# An antibody Fv against a bacterial YdhG-like domain-containing protein

The binder covers a surface of the YdhG-like target made up of the N-terminal helix, neighbouring strands and two loops, one carrying a tyrosine and a serine, the other a phenylalanine between two lysines.

Target sequence: MPESDAAIAGRIHELVAEHAPQLTPKTWYSQPAYANKEGKVILFVESAAKFKTRYCTLGFSEDAALDDGEIWPTSFAVISVTAAVEKKIADLIVRAAG

Starting Fv: VH: QVQLVQSGAEVKKPGSSVKVSCKASGYTFRDTLIEWVRQAPGQGLEWMGIIYVIIGFPDYNQRFKGRVTITADESTSTAYMELSSLRSEDTAVYYCARRLYDVPTGMDLWGQGTLVTVSS VL: DIVMTQTPLSLSVTPGQPASISCRSSQSLLYKGKVNFLHWYLQKPGQSPQLLIYEASNRFSGVPDRFSGSGSGTDFTLKISRVEAEDVGVYYCMQDAEVPYTFGQGTKLEIK

The predicted pose of the binder on its target:
């Protein structure tokens, strides 16, 4: 079952607070974003309605520590945050935060 | 009835603080953002800050240099804006306004405004 | 800070005639080629502001169709096709792309 984008954003916020507490929340384009101590945004959430997509987006900037060889994903569609999805997101957050 | 109701007018002395409340009713407060905007007499609108209620993290206009604090209490569906170290230039009407997270409308619901007068 | 510049700052319009208000931003408000973070508000005399147009061109619920918004990037326009007495007030454009969010100076519309 798809969840509202507000619910997805809230759950991602909880996961960031739990798994990467060194990241500081900030508001960017009226959406949650999470920055390192230098003030650089590492990851962000974009609602489907506001950004005109079919899904809520969990996005990672070039400052996220996600490098993996010559290609790696930096943007993810999130329809709902099930237990399996939570595990995937938590792993991404830990890796991205370094 | 969907509305934001603010606390009443206040008269304050320079150097003191004011805390304005903004009570939401008729909608799901938790899933929204609350913004604060002020308007000095005869002047335009000045944005003060925002809070995403479910996250609890505010962001501010740095013009106020840490004098403003925005909070939200989900249990009472009430947002607060506190402005400290008041100056005569802070005399203004202070508005709260709602932004819906899942709908791209901007500030679609405004409180009635709270006049704060700072005088000795 | 993104500076929002409105022109004119004052308009006097005969009822039934059109009005046009310009808003320019110091930086592009267009995100990913899709969304303009620009909104229009009206503050009628003695009232709180009210939303008219969101994301440059979308009329908010209940706003008469004589109001329209256009533009993208740095240049935006609010038009009223036929001004009515109840349209009196101050019109503000506002950006919410970058904190601090900022308003234009306002355009006062009067009936002559």
């Amino acid at each position: 079952m798809p969840e509202s984008d507000a619910a997805i954003a809230g759950r991602i916020h909880e996961l960031v607070a739990e798994h990467a507490p060194q990241l500081t929340p900030k508001t960017w384009y009226s959406q949650p974003a999470y920055a390192n101590k230098e003030g650089k945004v590492i990851l962000f959430v974009e609602s489907a309605a506001k950004f005109k997509t079919r899904y809520c987006t969990l996005g990672f900037s070039e400052d996220a520590a996600l490098d993996d060889g010559e290609i790696w994903p930096t943007s993810f569609a999130v329809i709902s945050v099930t237990a399996a999805v939570e595990k995937k997101i938590a792993d991404l957050i830990v890796r991205a935060a370094g | 009835q969907v509305q934001l109701v603010q606390s009443g007018a206040e008269v304050k002395k320079p150097g003191s603080s004011v805390k304005v409340s903004c009570k939401a009713s008729g909608y799901t407060f938790r899933d929204t953002l609350i913004e604060w905007v002020r308007q000095a007499p005869g002047q335009g609108l000045e944005w003060m800050g925002i809070i995403y209620v479910i996250i609890g993290f505010p962001d501010y206009n740095q013009r106020f240099k840490g004098r403003v604090t925005i909070t939200a209490d989900e249990s009472t569906s009430t947002a607060y804006m506190e402005l400290s170290s008041l100056r005569s230039e802070d005399t203004a009407v202070y508005y709260c306004a709602r932004r819906l997270y899942d709908v791209p409308t901007g500030m679609d619901l405004w409180g009635q405004g709270t006049l704060v007068t700072v005088s000795s | 800070d993104i500076v929002m510049t409105q022109t004119p700052l004052s308009l006097s319009v005969t009822p039934g005639q059109p009005a046009s208000i310009s808003c320019r931003s110091s930086q592009s408000l267009l995100y990913k080629g899709k969304v303009n973070f620009l909104h229009w508000y009206l503050q009628k005399p003695g009232q709180s502001p009210q939303l008219l147009i969101y994301e440059a061109s979308n009329r908010f619920s209940g706003v008469p169709d004589r109001f329209s918004g256009s533009g993208s990037g740095t240049d935006f326009t609010l038009k009223i096709s036929r001004v009515e007495a109840e349209d009196v007030g101050v019109y503000y454009c506002m950006q919410d792309a970058e904190v601090p969010y900022t308003f234009g100076q306002g355009t006062k519309l009067e009936i002559k």

All structures and effects on binding here are a prediction model's plausible guesses, not measurements. Binder residues are marked HC (heavy chain) or LC (light chain) and numbered sequentially along each chain. Each mutant is built on, and compared with, the best design so far, called the template.

## 1. HC D31E and LC V35E

HC D31 in CDR-H1 rests against target A6, and LC V35 in CDR-L1 against target F51 and K52. With both changed to glutamate, predicted affinity is about the same, and neither edit is kept.

HC E31 adds a hydrogen bond to target S4, while LC E35 only grazes target K50 and F51. A gain may offset a loss, but the pair does not separate the two effects.

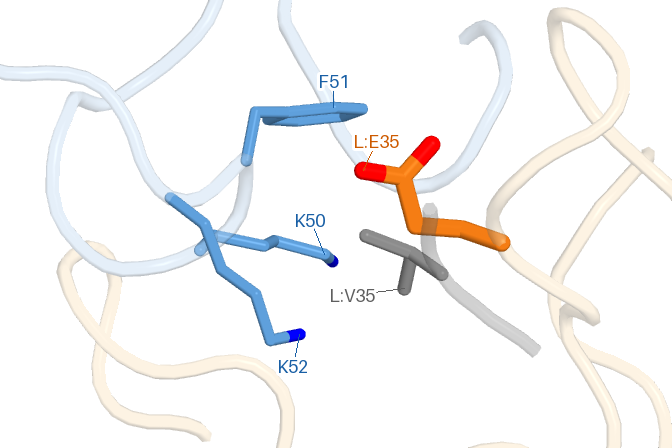
LC V35E, with the old side chain in gray, the new one in orange and target K50, F51 and K52 in blue. These views use one predicted model apiece and draw its polar contacts as dashes; a bond that most other predictions lack is treated as absent in the text.

## 2. HC V103S

HC V103 in CDR-H3 has no lasting contact with the target. With serine here, predicted affinity increases, and this mutant becomes the template.

The serine merely brushes target A49, but neighbouring HC P104 gains a backbone hydrogen bond to target K50. A small polar residue may let the loop settle more favorably.

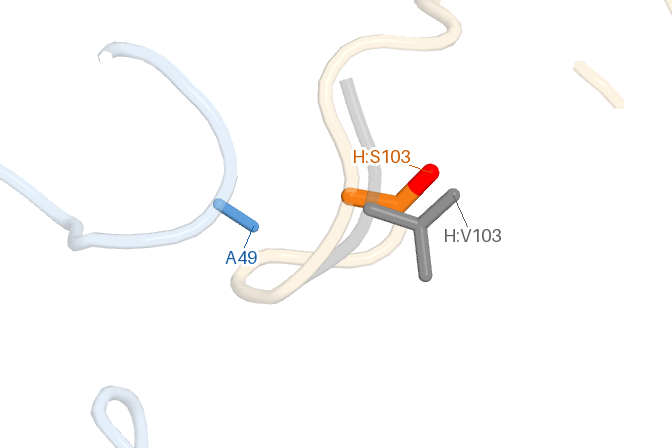
HC V103S beside target A49.

## 3. LC D96K

In the template, LC D96 in CDR-L3 hydrogen-bonds to target S30 through both backbone and side chain. Lysine is predicted to destabilize the complex and is not kept.

Only the backbone bond survives. The charge reversal may add to the cost, since target K50 lies nearby and forms a salt bridge with this aspartate in the starting design.

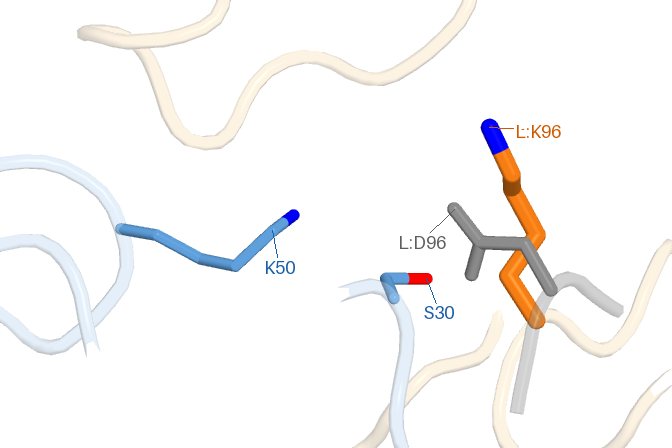
LC D96K with target S30 and K50.

## 4. LC D96Y

The same aspartate, with its two bonds to target S30, becomes tyrosine. Predicted affinity falls, so the template stands.

The tyrosine makes only glancing contact with target Y29 and S30, and HC P104 loses its hold on target K50. The ring is probably too bulky for this polar spot.

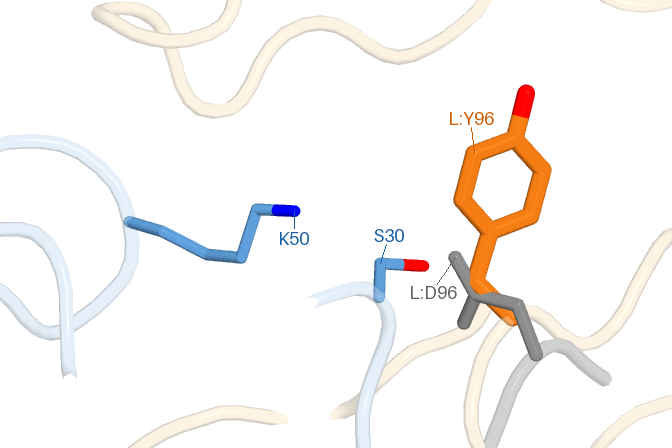
LC D96Y with target S30 and K50.

## 5. LC K34R

LC K34 in CDR-L1 lightly touches target F51 and T53. Arginine leaves predicted affinity essentially unchanged and is not adopted.

It hydrogen-bonds to the backbone of target F51, and LC E55 gains a salt bridge to target K52, while HC P104 loses its packing against target K50. These shifts may balance out.

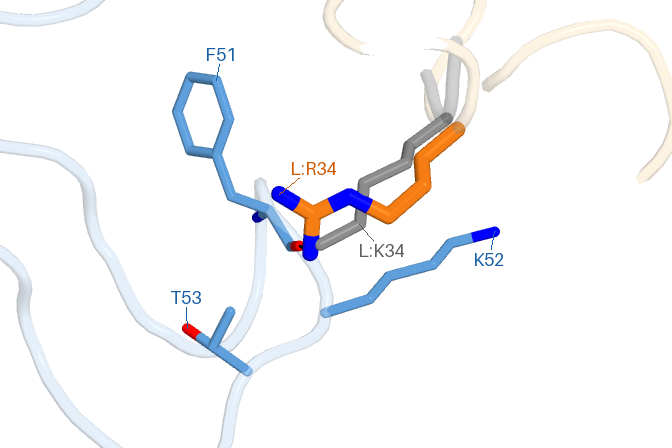
LC K34R near target F51, K52 and T53.

## 6. HC F57W

HC F57 in CDR-H2 lies against target P25 and K26. With tryptophan, predicted affinity holds steady, and the template keeps phenylalanine.

The larger ring covers the same two residues, so its extra area seems to find nothing more to grip.

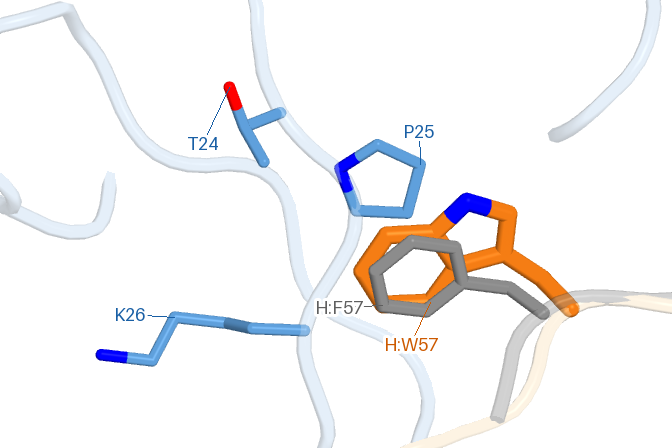
HC F57W with target T24, P25 and K26.

## 7. HC D59Q

HC D59 in CDR-H2 skims target K26 and T27 in the template. Predicted affinity decreases with glutamine, and the edit is dropped.

Yet glutamine packs against both residues and hydrogen-bonds to the backbone and side chain of target T27. The contacts do not explain this result.

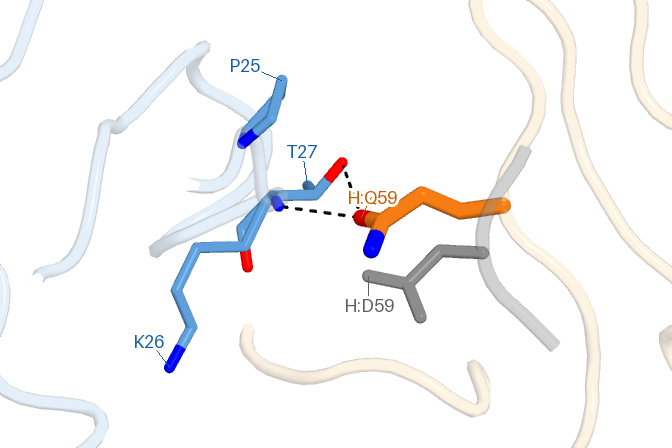
HC D59Q with target P25, K26 and T27.

## 8. LC D96H

Histidine replaces LC D96, the hydrogen-bonding partner of target S30. The edit is predicted to destabilize the complex, and aspartate stays.

Histidine retains only the backbone bond. Lysine, tyrosine and histidine all give up the side-chain bond and the negative charge, which suggests that a compact carboxylate suits this site.

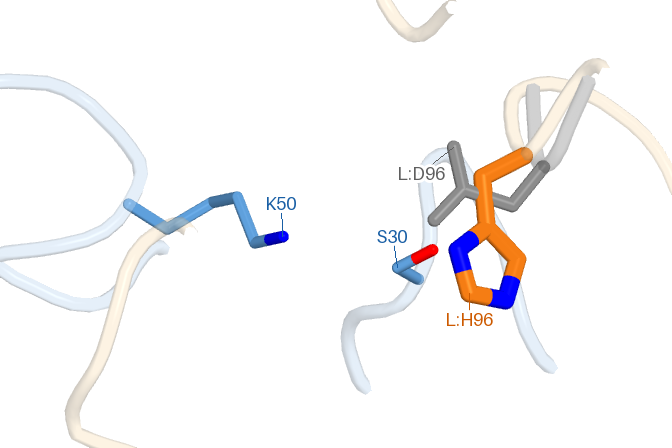
LC D96H with target S30 and K50.

## 9. HC Y101M and HC S103W

In CDR-H3, HC Y101 nestles among target D5, A6, A9, P32 and S47, while HC S103 just reaches target A49. With methionine and tryptophan in their places, predicted affinity falls, and both edits are discarded.

Methionine keeps only target A6, A9 and P32, and tryptophan gains no contact for its bulk. The backbone bond from HC P104 to target K50 also disappears. Either edit, or both, could be responsible.

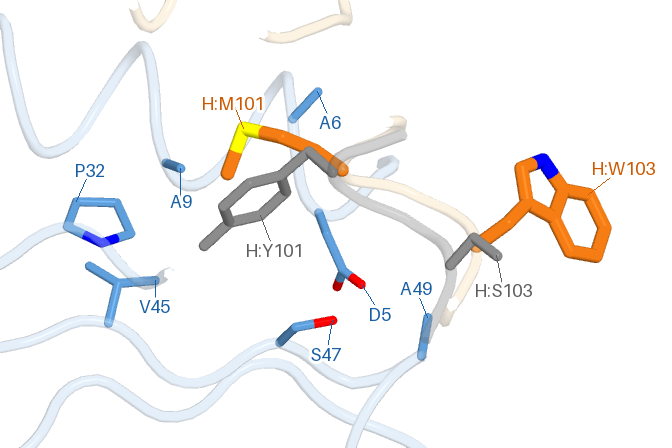
HC Y101M and HC S103W with target D5, A6, A9, P32, V45, S47 and A49.

## 10. HC F57I

Isoleucine replaces the HC F57 ring that covers target P25 and K26. Predicted affinity decreases, leaving the template as it is.

Isoleucine reaches target P25 but not K26. Since tryptophan holds both and is tolerated, a broad aromatic face is probably what spans them.

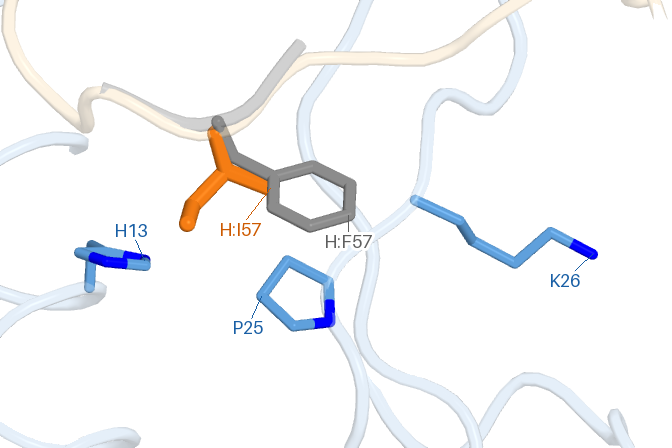
HC F57I with target H13, P25 and K26.

## 11. HC D31I

HC D31, which contacts target A6, becomes isoleucine. There is no clear change in predicted affinity, and the edit is not carried forward.

Isoleucine meets the same alanine, suggesting that this small contact cares little about charge or hydrophobicity.

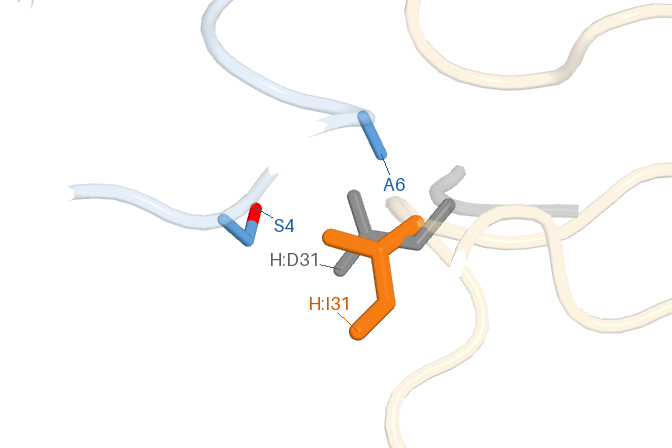
HC D31I beside target S4 and A6.

## 12. HC P104M

HC P104 in CDR-H3 sits against target A49 and K50, and its backbone hydrogen-bonds to the lysine. Methionine is predicted to destabilize the complex, so proline remains.

Methionine touches only target A49, and HC Y101 loses target S47. Proline's rigid ring may hold the loop in a shape that serves both positions.

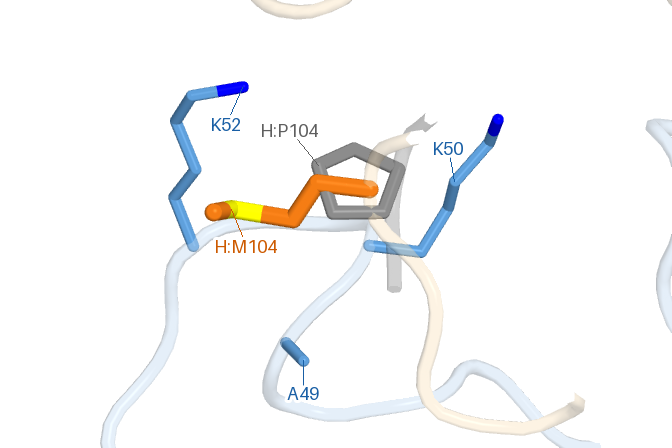
HC P104M with target A49, K50 and K52.

## 13. HC I55L

HC I55 in CDR-H2 leans on target H13 in the helix. With leucine, predicted affinity rises, and the mutant becomes the new template.

Leucine keeps target H13 and also reaches target P32. The two side chains are the same size, so moving the branch point outward probably improves the fit between helix and strand.

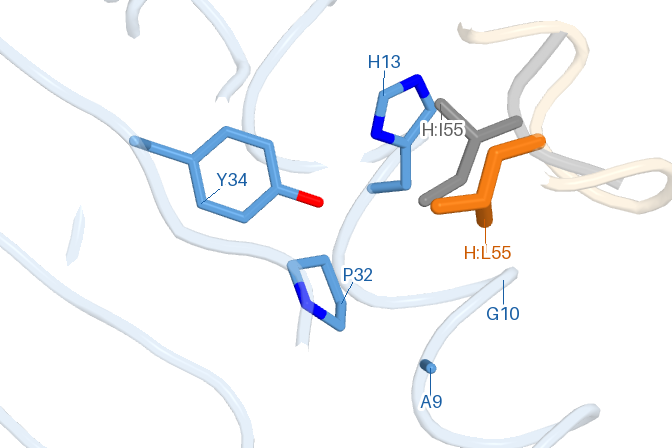
HC I55L with target A9, G10, H13, P32 and Y34.

## 14. HC D31S and HC R99T

HC D31 now has only faint contact with target A6, and HC R99 in CDR-H3 puts a positive charge close to target K50. Together, the edits are predicted to stabilize the complex, and both enter the template.

HC S31 is just as peripheral, and HC T99 makes no persistent target contact. Relief of charge repulsion is a plausible reason, although neither edit is tested alone. The backbone bond from HC P104 to target K50 is lost, so it appears dispensable.

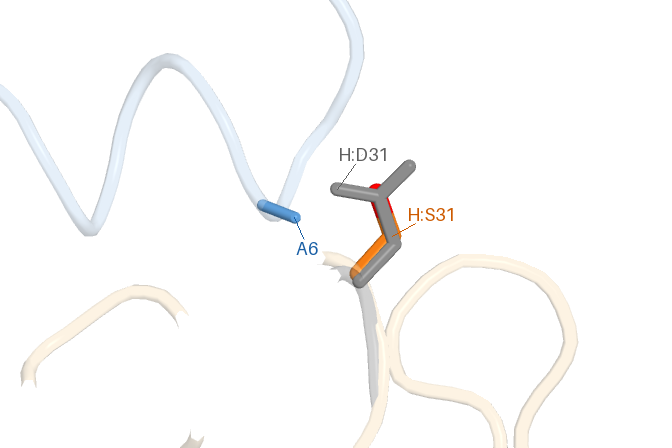
HC D31S beside target A6.

## 15. LC Y101F

LC Y101 in CDR-L3 hydrogen-bonds to target S30. Removing its hydroxyl leaves predicted affinity about level, and the template keeps tyrosine.

Phenylalanine packs against target T27 instead, which may compensate for the lost bond.

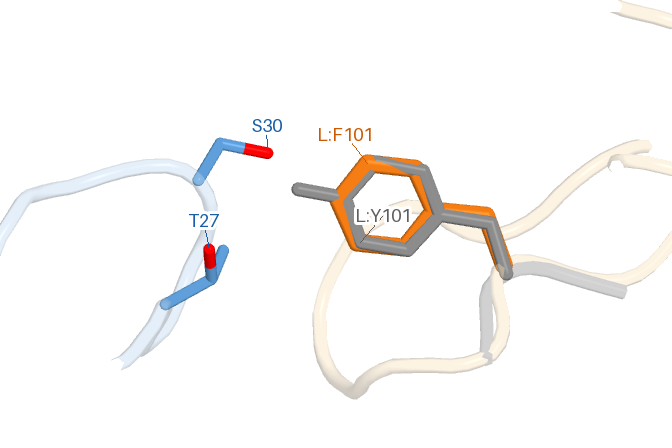
LC Y101F with target T27 and S30.

## The resulting design

The best design is mutant 14, which carries HC D31S, I55L, R99T and V103S. Its predicted affinity increases greatly over the start, and its interface is modelled with confidence.

Final Fv: VH: QVQLVQSGAEVKKPGSSVKVSCKASGYTFRSTLIEWVRQAPGQGLEWMGIIYVILGFPDYNQRFKGRVTITADESTSTAYMELSSLRSEDTAVYYCARTLYDSPTGMDLWGQGTLVTVSS VL: DIVMTQTPLSLSVTPGQPASISCRSSQSLLYKGKVNFLHWYLQKPGQSPQLLIYEASNRFSGVPDRFSGSGSGTDFTLKISRVEAEDVGVYYCMQDAEVPYTFGQGTKLEIK

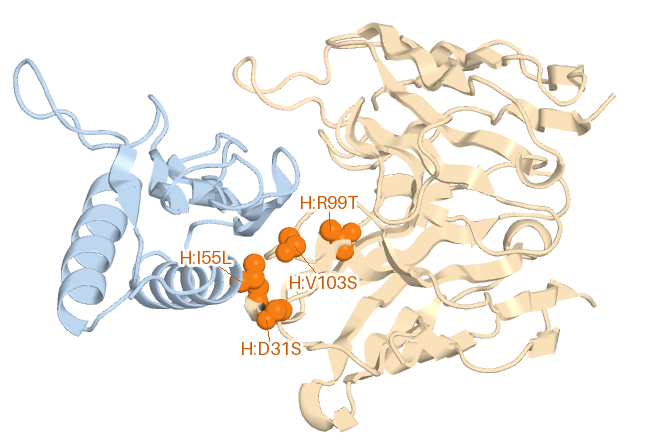
The whole final complex, with the target in pale blue, the binder in pale orange and side chains that differ from the start as orange spheres.

## What this target wants from a binder

Over the helix and strands, the predictions favor well-fitted hydrophobic and aromatic side chains: leucine at HC 55 against target H13 and P32, an aromatic ring at HC 57 across target P25 and K26, and probably tyrosine at HC 101 against target D5, A6, A9 and P32.

At the loops, they favor aspartate at LC 96 for target S30 and proline at HC 104 for target A49 and K50, with a small polar residue at HC 103 and probably an uncharged one at HC 99. Several unedited residues also carry the modelled interface. LC Y31 and LC F37 pack against target Y29 and F51, LC K32 pairs with target E46, and LC E55 pairs with target K50 and K52.

HC 31 appears tolerant, as do LC 34 and LC 101 for conservative edits. The predictions argue against positive charge near target K50, larger non-acidic residues at LC 96, glutamine at HC 59, and loss of the ring at HC 57 or HC 104.